An aspartate flanked by two tyrosines marks this site on the DUF3293 domain-containing protein from Acetobacter. It lies on a strand, just beyond a loop that carries a pair of arginines. The binder is a nanobody, numbered sequentially along its chain rather than by an antibody scheme. Every structure and binding effect described here is computed, not measured.

Target sequence: MGRVRVLSPALFRAYCLTAYRAGALDVRVGRRARNVTERGDIVFLSACNPGGRRYPDRWNGRMMERLSEQLRRYDYIAGEGRLGRWAESLVAARMPLAKSLCLARLFRQNGVVLVRRDQIARLILLR

Starting nanobody: DVQLQASGGGSVQAGGSLRLSCVASQNINRFFTMGWYRQVPGSQRERVALINSVIIRYAGSVEGRFTISRDNAKNSIYLQMNNLKPEDSAVYYCRADDTTYYWGQGTQVTVSS

In the starting model, the binder's F32 in CDR1 rests on the target's Y76, I77, A92, A93 and R94. CDR2 lies along the target stretch from L71 to A78, the framework's R47 pairs with the target's D75, and CDR3 reaches the target's N35, T37, R39 and R94. Each mutant carries one substitution in the binder and is compared with the baseline, the best design so far.

I55V, in CDR2, is predicted to be damaging. The isoleucine lies against the target's Y76, whereas the valine mutant cannot be placed on the target with confidence. Valine is one carbon shorter, so it may weaken that contact while offering no new kind of interaction.

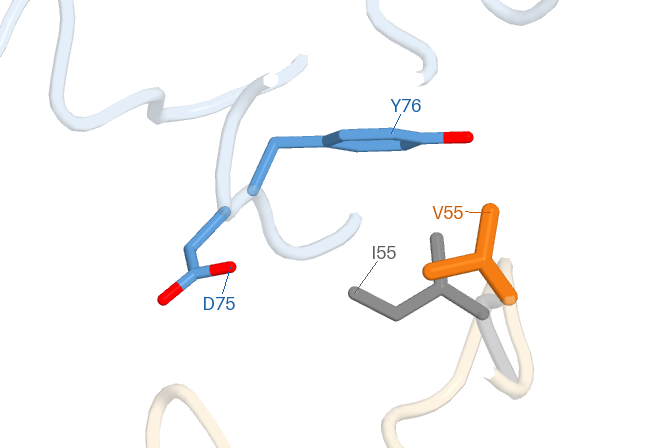
I55V near the target's D75 and Y76, with the mutant laid onto the earlier pose, the old side chain in gray, the new one in orange and target residues in blue. These views use one predicted model apiece and draw its polar contacts as dashes; only those that persist from model to model count as bonds in the text.

D97N, in CDR3, is also predicted to be damaging. The aspartate forms salt bridges with the target's R39 and R94, and no reliable pose emerges once it is replaced. Asparagine has nearly the same shape but no charge, which suggests that the charge is what suits this basic surface.

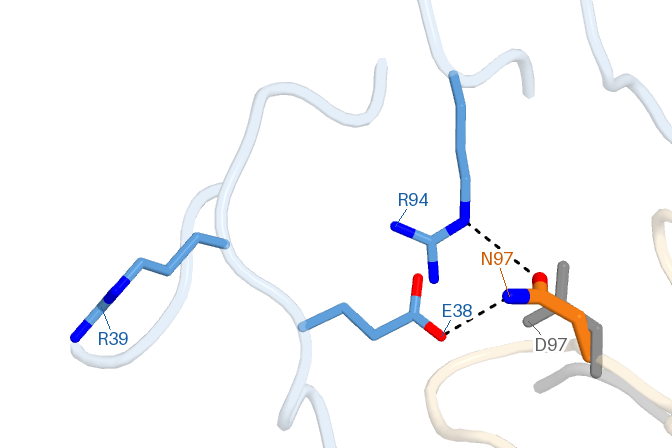
D97N with the target's E38, R39 and R94.

The effect of R30V, in CDR1, is predicted to be damaging. R30 makes a main-chain hydrogen bond with the main chain of the target's A24, and the mutant's placement is uncertain. Valine has the same backbone groups, so that bond alone does not explain the result.

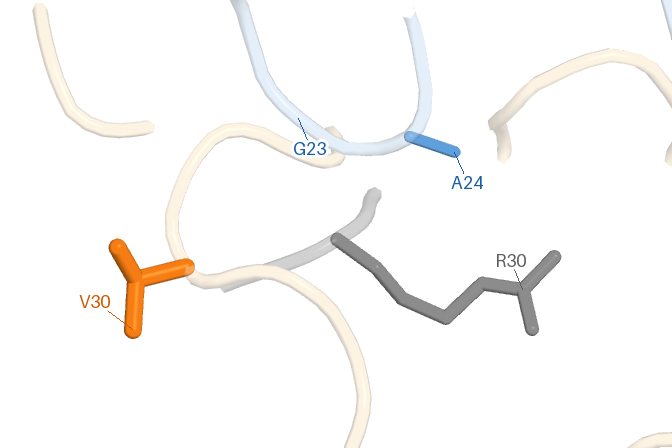
R30V beside the target's G23 and A24, with the mutant laid onto the earlier pose.

R57Y, in CDR2, is predicted to be damaging. The arginine hydrogen-bonds to the backbone of the target's L71, R72 and Y74 and leans on R72. With tyrosine, the model settles on no dependable arrangement. A guanidinium group can serve several carbonyl oxygens at once, which a neutral ring with one hydroxyl probably cannot match.

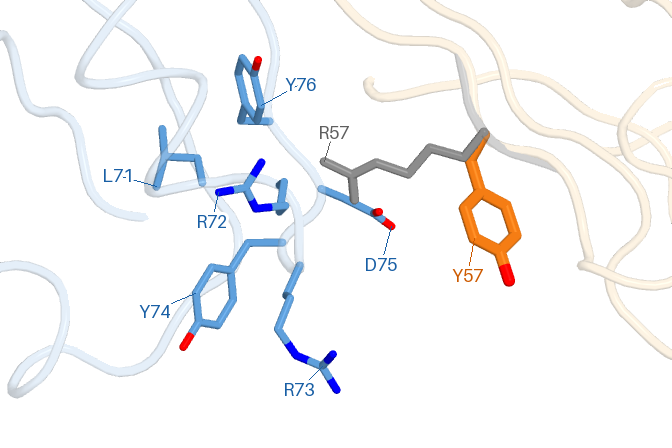
R57Y and the target stretch from L71 to Y76, with the mutant laid onto the earlier pose.

I55N is predicted to be strongly advantageous. The isoleucine's contact with the target's Y76 gives way to a hydrogen bond from asparagine to the backbone of the target's R72, and the nanobody shifts its pose. The binder's N52 leaves the backbone of Y76 to bond with D75, while its D97 now packs against R94 and its T99 against L25. The R30 bond to A24 and the R47 salt bridge with D75 both disappear.

Read alongside I55V, this suggests that position 55 profits from a polar group able to engage the loop's main chain, although the gain may belong to the whole rearrangement. This mutant becomes the baseline.

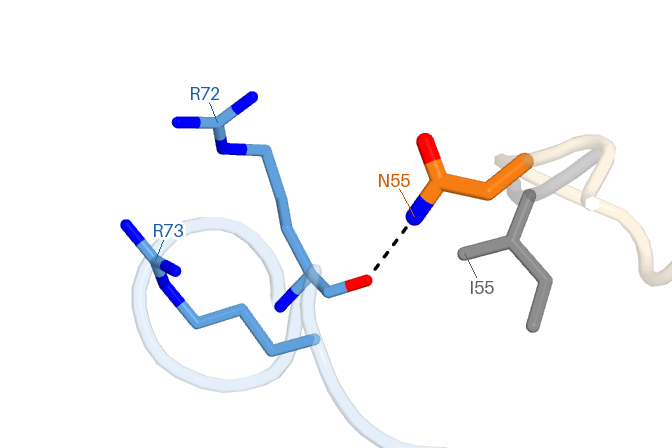
I55N near the target's R72 and R73, with the old binder laid onto the new pose.

For N52G, in CDR2, the change is predicted to be highly advantageous. The asparagine's hydrogen bond to the target's D75 is lost, and glycine only grazes that residue. Nearby, the binder's N55 moves its bond from the backbone of R72 to that of R73 and packs against R73. F32 gains contact with the target's L25, while D97 no longer packs against R94. Removing the side chain may give CDR2 room or flexibility that is worth more than the lost bond. The baseline now carries N52G+I55N.

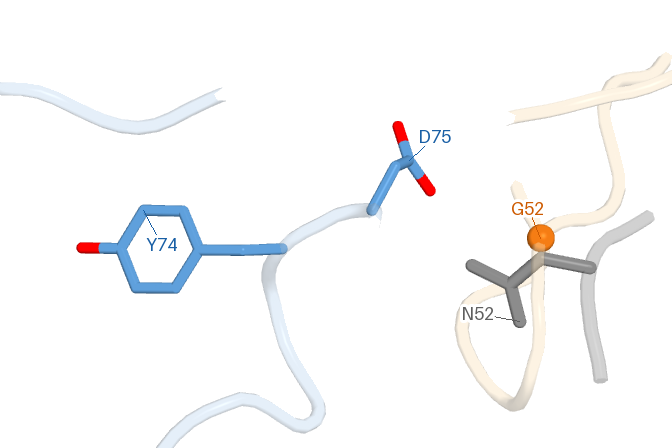
N52G with the target's Y74 and D75.

R57A is predicted to be severely damaging. In the current pose the arginine forms a salt bridge with the target's D75, whereas alanine holds no lasting contact. The binder's N55 adds bonds to the backbone of R72 and Y74, but these do not make up the loss. Both replacements of R57 fare badly, each on a different baseline, which points to the value of a long, positively charged hydrogen-bond donor here.

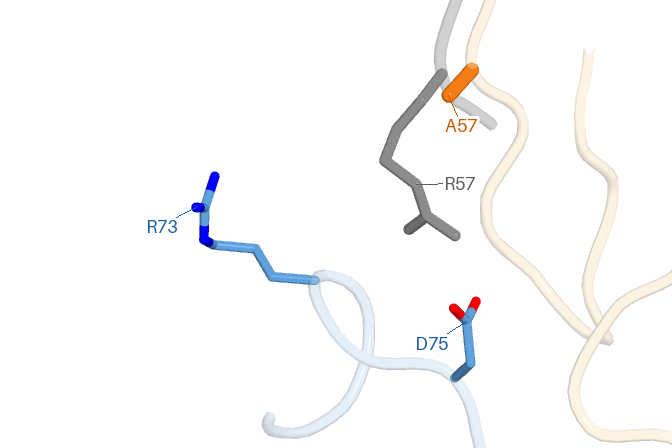
R57A with the target's R73 and D75.

R30M is likewise predicted to be very damaging. The arginine only brushes the target's G23, A24 and I77, yet the methionine mutant has no trustworthy pose. Such light contacts do not account for so large an effect. Methionine keeps much of arginine's length and flexibility, so the missing charge or polarity is a possible cause.

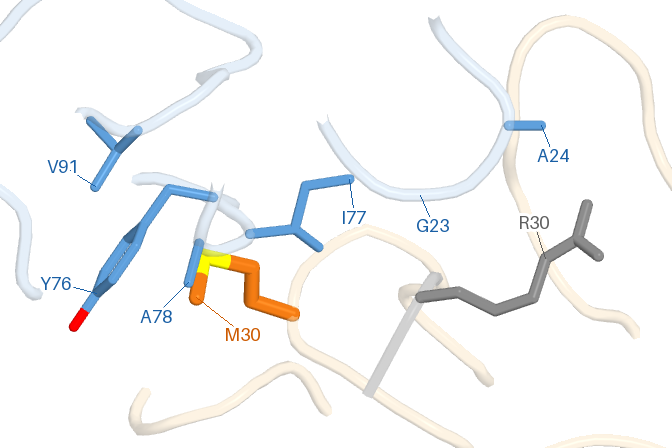
R30M among the target's G23, A24, Y76, I77, A78 and V91, with the mutant laid onto the earlier pose.

G52H is predicted to be damaging. Where glycine hardly reaches the target's D75, histidine presses against D75 and Y76 and bonds to the backbone of Y76. The binder's T100 also gains contact with T37, but N55 loses its bond to the backbone of R73 and F32 loses L25. Those two contacts arrived with the glycine. Since asparagine and histidine both do worse than glycine, a side chain here seems to improve its own contacts at the expense of others.

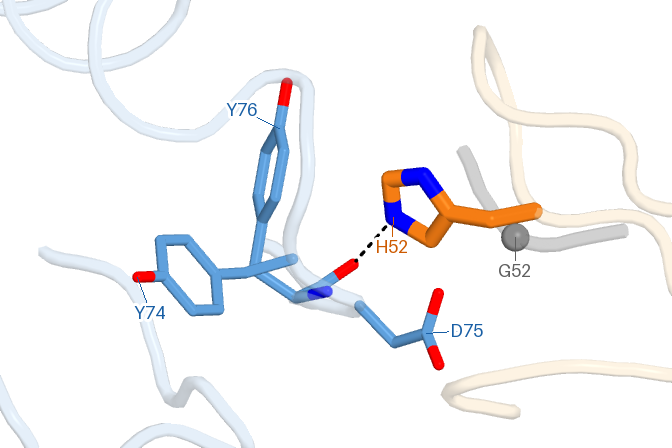
G52H with the target's Y74, D75 and Y76.

T33V, in CDR1, is predicted to be tolerated, with little change either way. Threonine and valine both sit against the target's D75, and only the contact between the binder's T99 and the target's A24 is lost. The two side chains are close in shape, so the threonine hydroxyl appears dispensable even beside a carboxylate. The baseline keeps T33.

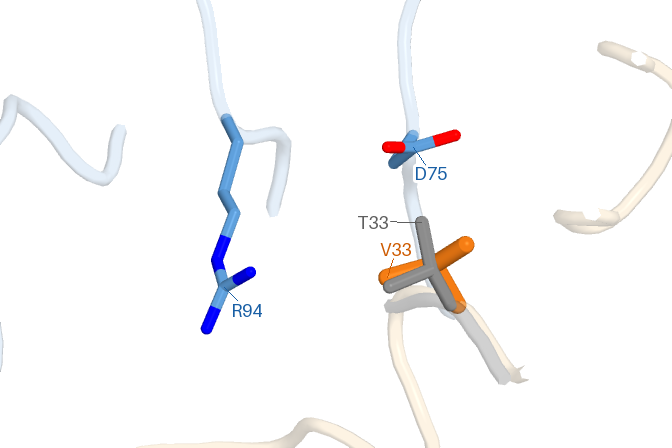
T33V with the target's D75 and R94.

In CDR1, F32K is predicted to be severely damaging. The phenyl ring nestles among the target's L25, I42, D75, Y76, I77, A92, A93 and R94, and with lysine no convincing complex is found. Much of this patch is nonpolar. Lysine lacks the ring's broad face and would bring a positive charge into those surroundings, near R94, which plausibly explains the result.

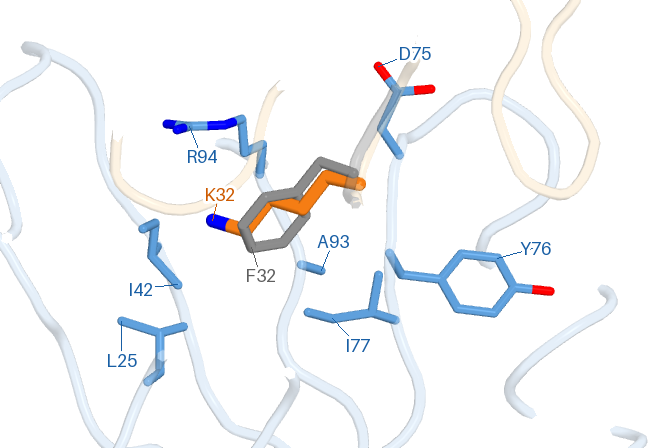
F32K among the target's L25, I42, D75, Y76, I77, A93 and R94, with the mutant laid onto the earlier pose.

R30K is predicted to be tolerated, leaving the design about level with the baseline. Arginine skims the target's G23, A24 and I77, while lysine packs against G23, and the binder's T100 picks up contact with T37. Of the three replacements tried here, only the one that keeps the positive charge holds up. This implies a preference for a basic side chain, though no acidic partner appears among the contacts. R30 stays.

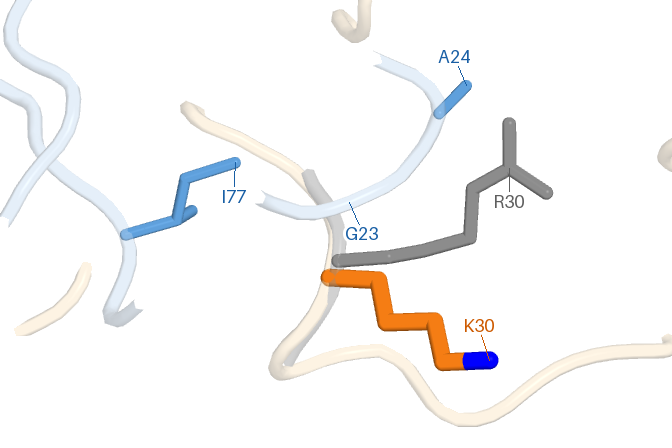
R30K with the target's G23, A24 and I77.

The CDR2 substitution V54Y is predicted to be damaging. Valine rests on the target's R72; tyrosine keeps that contact and extends to Y76, while the binder's S53 gains a bond to the backbone of Y76. The added contacts do not explain the decline. The larger ring may fit poorly in a loop that is already well seated.

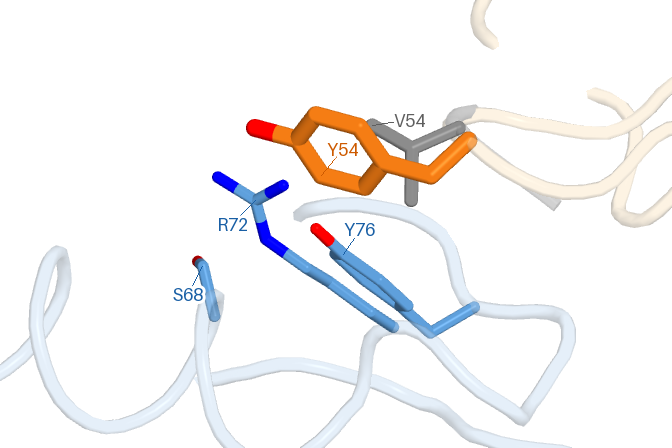
V54Y with the target's S68, R72 and Y76.

S53G, also in CDR2, is predicted to be damaging. Serine lies against the target's Y76, and glycine all but loses touch with it. A new bond from the backbone of the binder's T99 to the target's T37 does not compensate. The small side chain probably supplies useful packing or steadies the loop, so the benefit of glycine at position 52 does not extend to its neighbor.

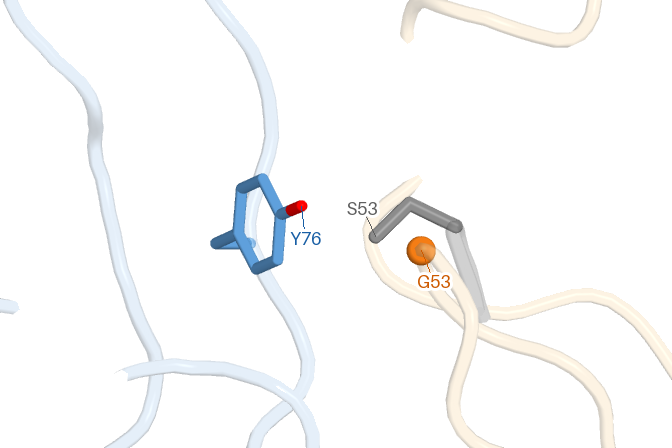
S53G with the target's Y76.

D98S, in CDR3, is predicted to be advantageous. The aspartate's backbone bonds to the target's R94, whereas serine gives up that bond and makes only faint contact with A24. Elsewhere, the binder's R30 packs against G23 and T100 against T37, while T99 leaves A24. The serine's own contacts do not explain the gain; a smaller, neutral residue may let CDR3 settle more comfortably. The baseline becomes N52G+I55N+D98S.

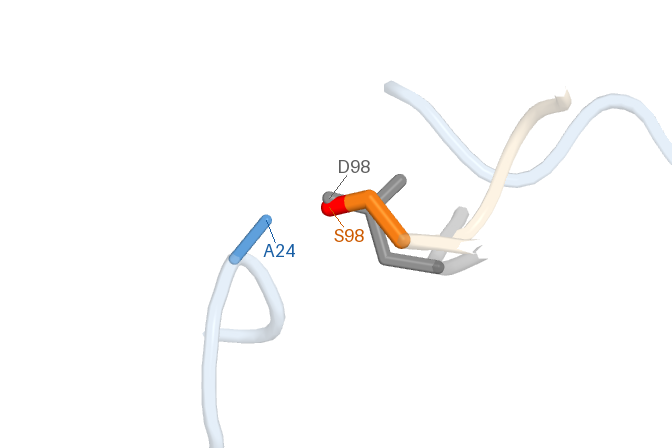
D98S with the target's A24.

With D97R, the effect is predicted to be damaging. The aspartate's salt bridge with the target's R94 is exchanged for one between arginine and the target's E38, but the new side chain also lies against R94, bringing like charges together. The binder's S53 bonds to the backbone of Y76, the S98 backbone bonds to R94 and T99 regains A24, while T100 stops packing against T37. Together with D97N, this suggests that position 97 needs a negative charge facing R94, and that an ion pair with E38 is no substitute.

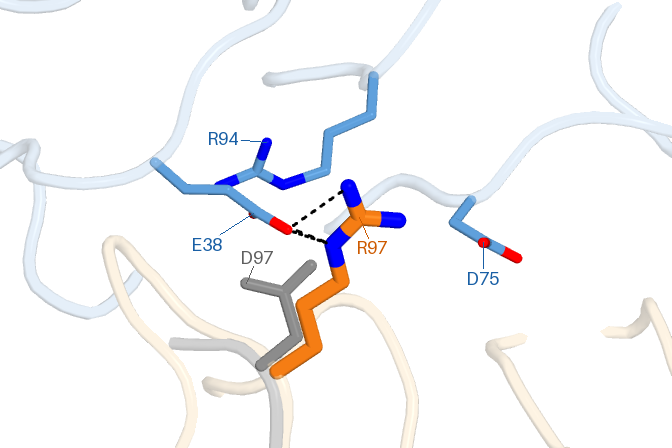
D97R with the target's E38, D75 and R94.

Y101I, in CDR3, is predicted to be tolerated, with no clear gain or loss. Both side chains lie against the target's E38, and the binder's T100 trades its hydrogen bond with T37 for one to the backbone of N35. The aromatic ring and its hydroxyl therefore seem unnecessary for this contact. The baseline retains Y101.

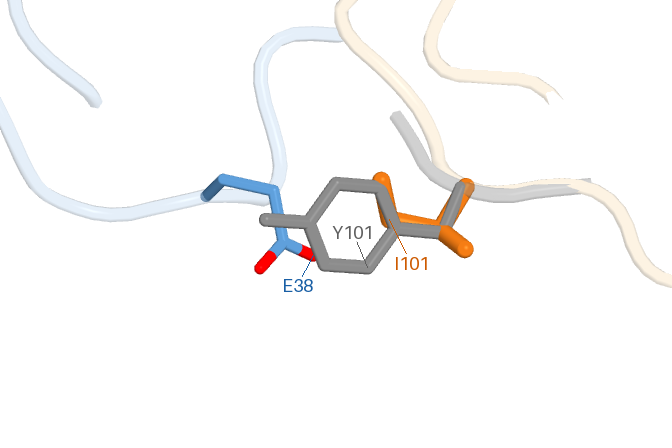
Y101I with the target's E38.

The best design overall is N52G+I55N+D98S. It is predicted to bind far better than the starting nanobody, and its interface is modelled with confidence.

Final nanobody: DVQLQASGGGSVQAGGSLRLSCVASQNINRFFTMGWYRQVPGSQRERVALIGSVNIRYAGSVEGRFTISRDNAKNSIYLQMNNLKPEDSAVYYCRADSTTYYWGQGTQVTVSS

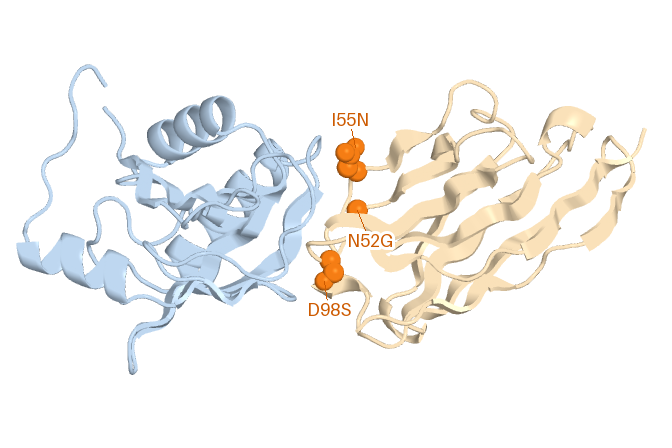
The whole final complex, with the target in pale blue, the binder in pale orange and the side chains that differ from the start as orange spheres.

For this target, the predictions favor an aromatic anchor supported by complementary charges. The binder's F32 covers the patch formed by the target's I42, Y76, I77, A92 and A93, with D75 and R94 alongside. The binder's R57 pairs with D75 and its D97 with R94. In CDR2, the preferred combination is glycine at 52, serine at 53, a compact valine at 54 against the target's R72, and asparagine at 55 to bond with the backbone of R73.

Position 30, beside the target's G23, does best with arginine or lysine, and position 98 with serine rather than aspartate. The binder's T99 and T100 hold the target loop from N35 to T37, although neither is tested by substitution. Positions 33 and 101 allow some latitude, accepting valine and isoleucine respectively.

The predictions argue against lysine in place of the aromatic anchor, removing the charge at 57 or 97, nonpolar residues at 30, bulky rings at 52 or 54, and glycine at 53. They also caution against judging a substitution by the contacts it adds, since at this site the fit of the surrounding loop often appears to matter more.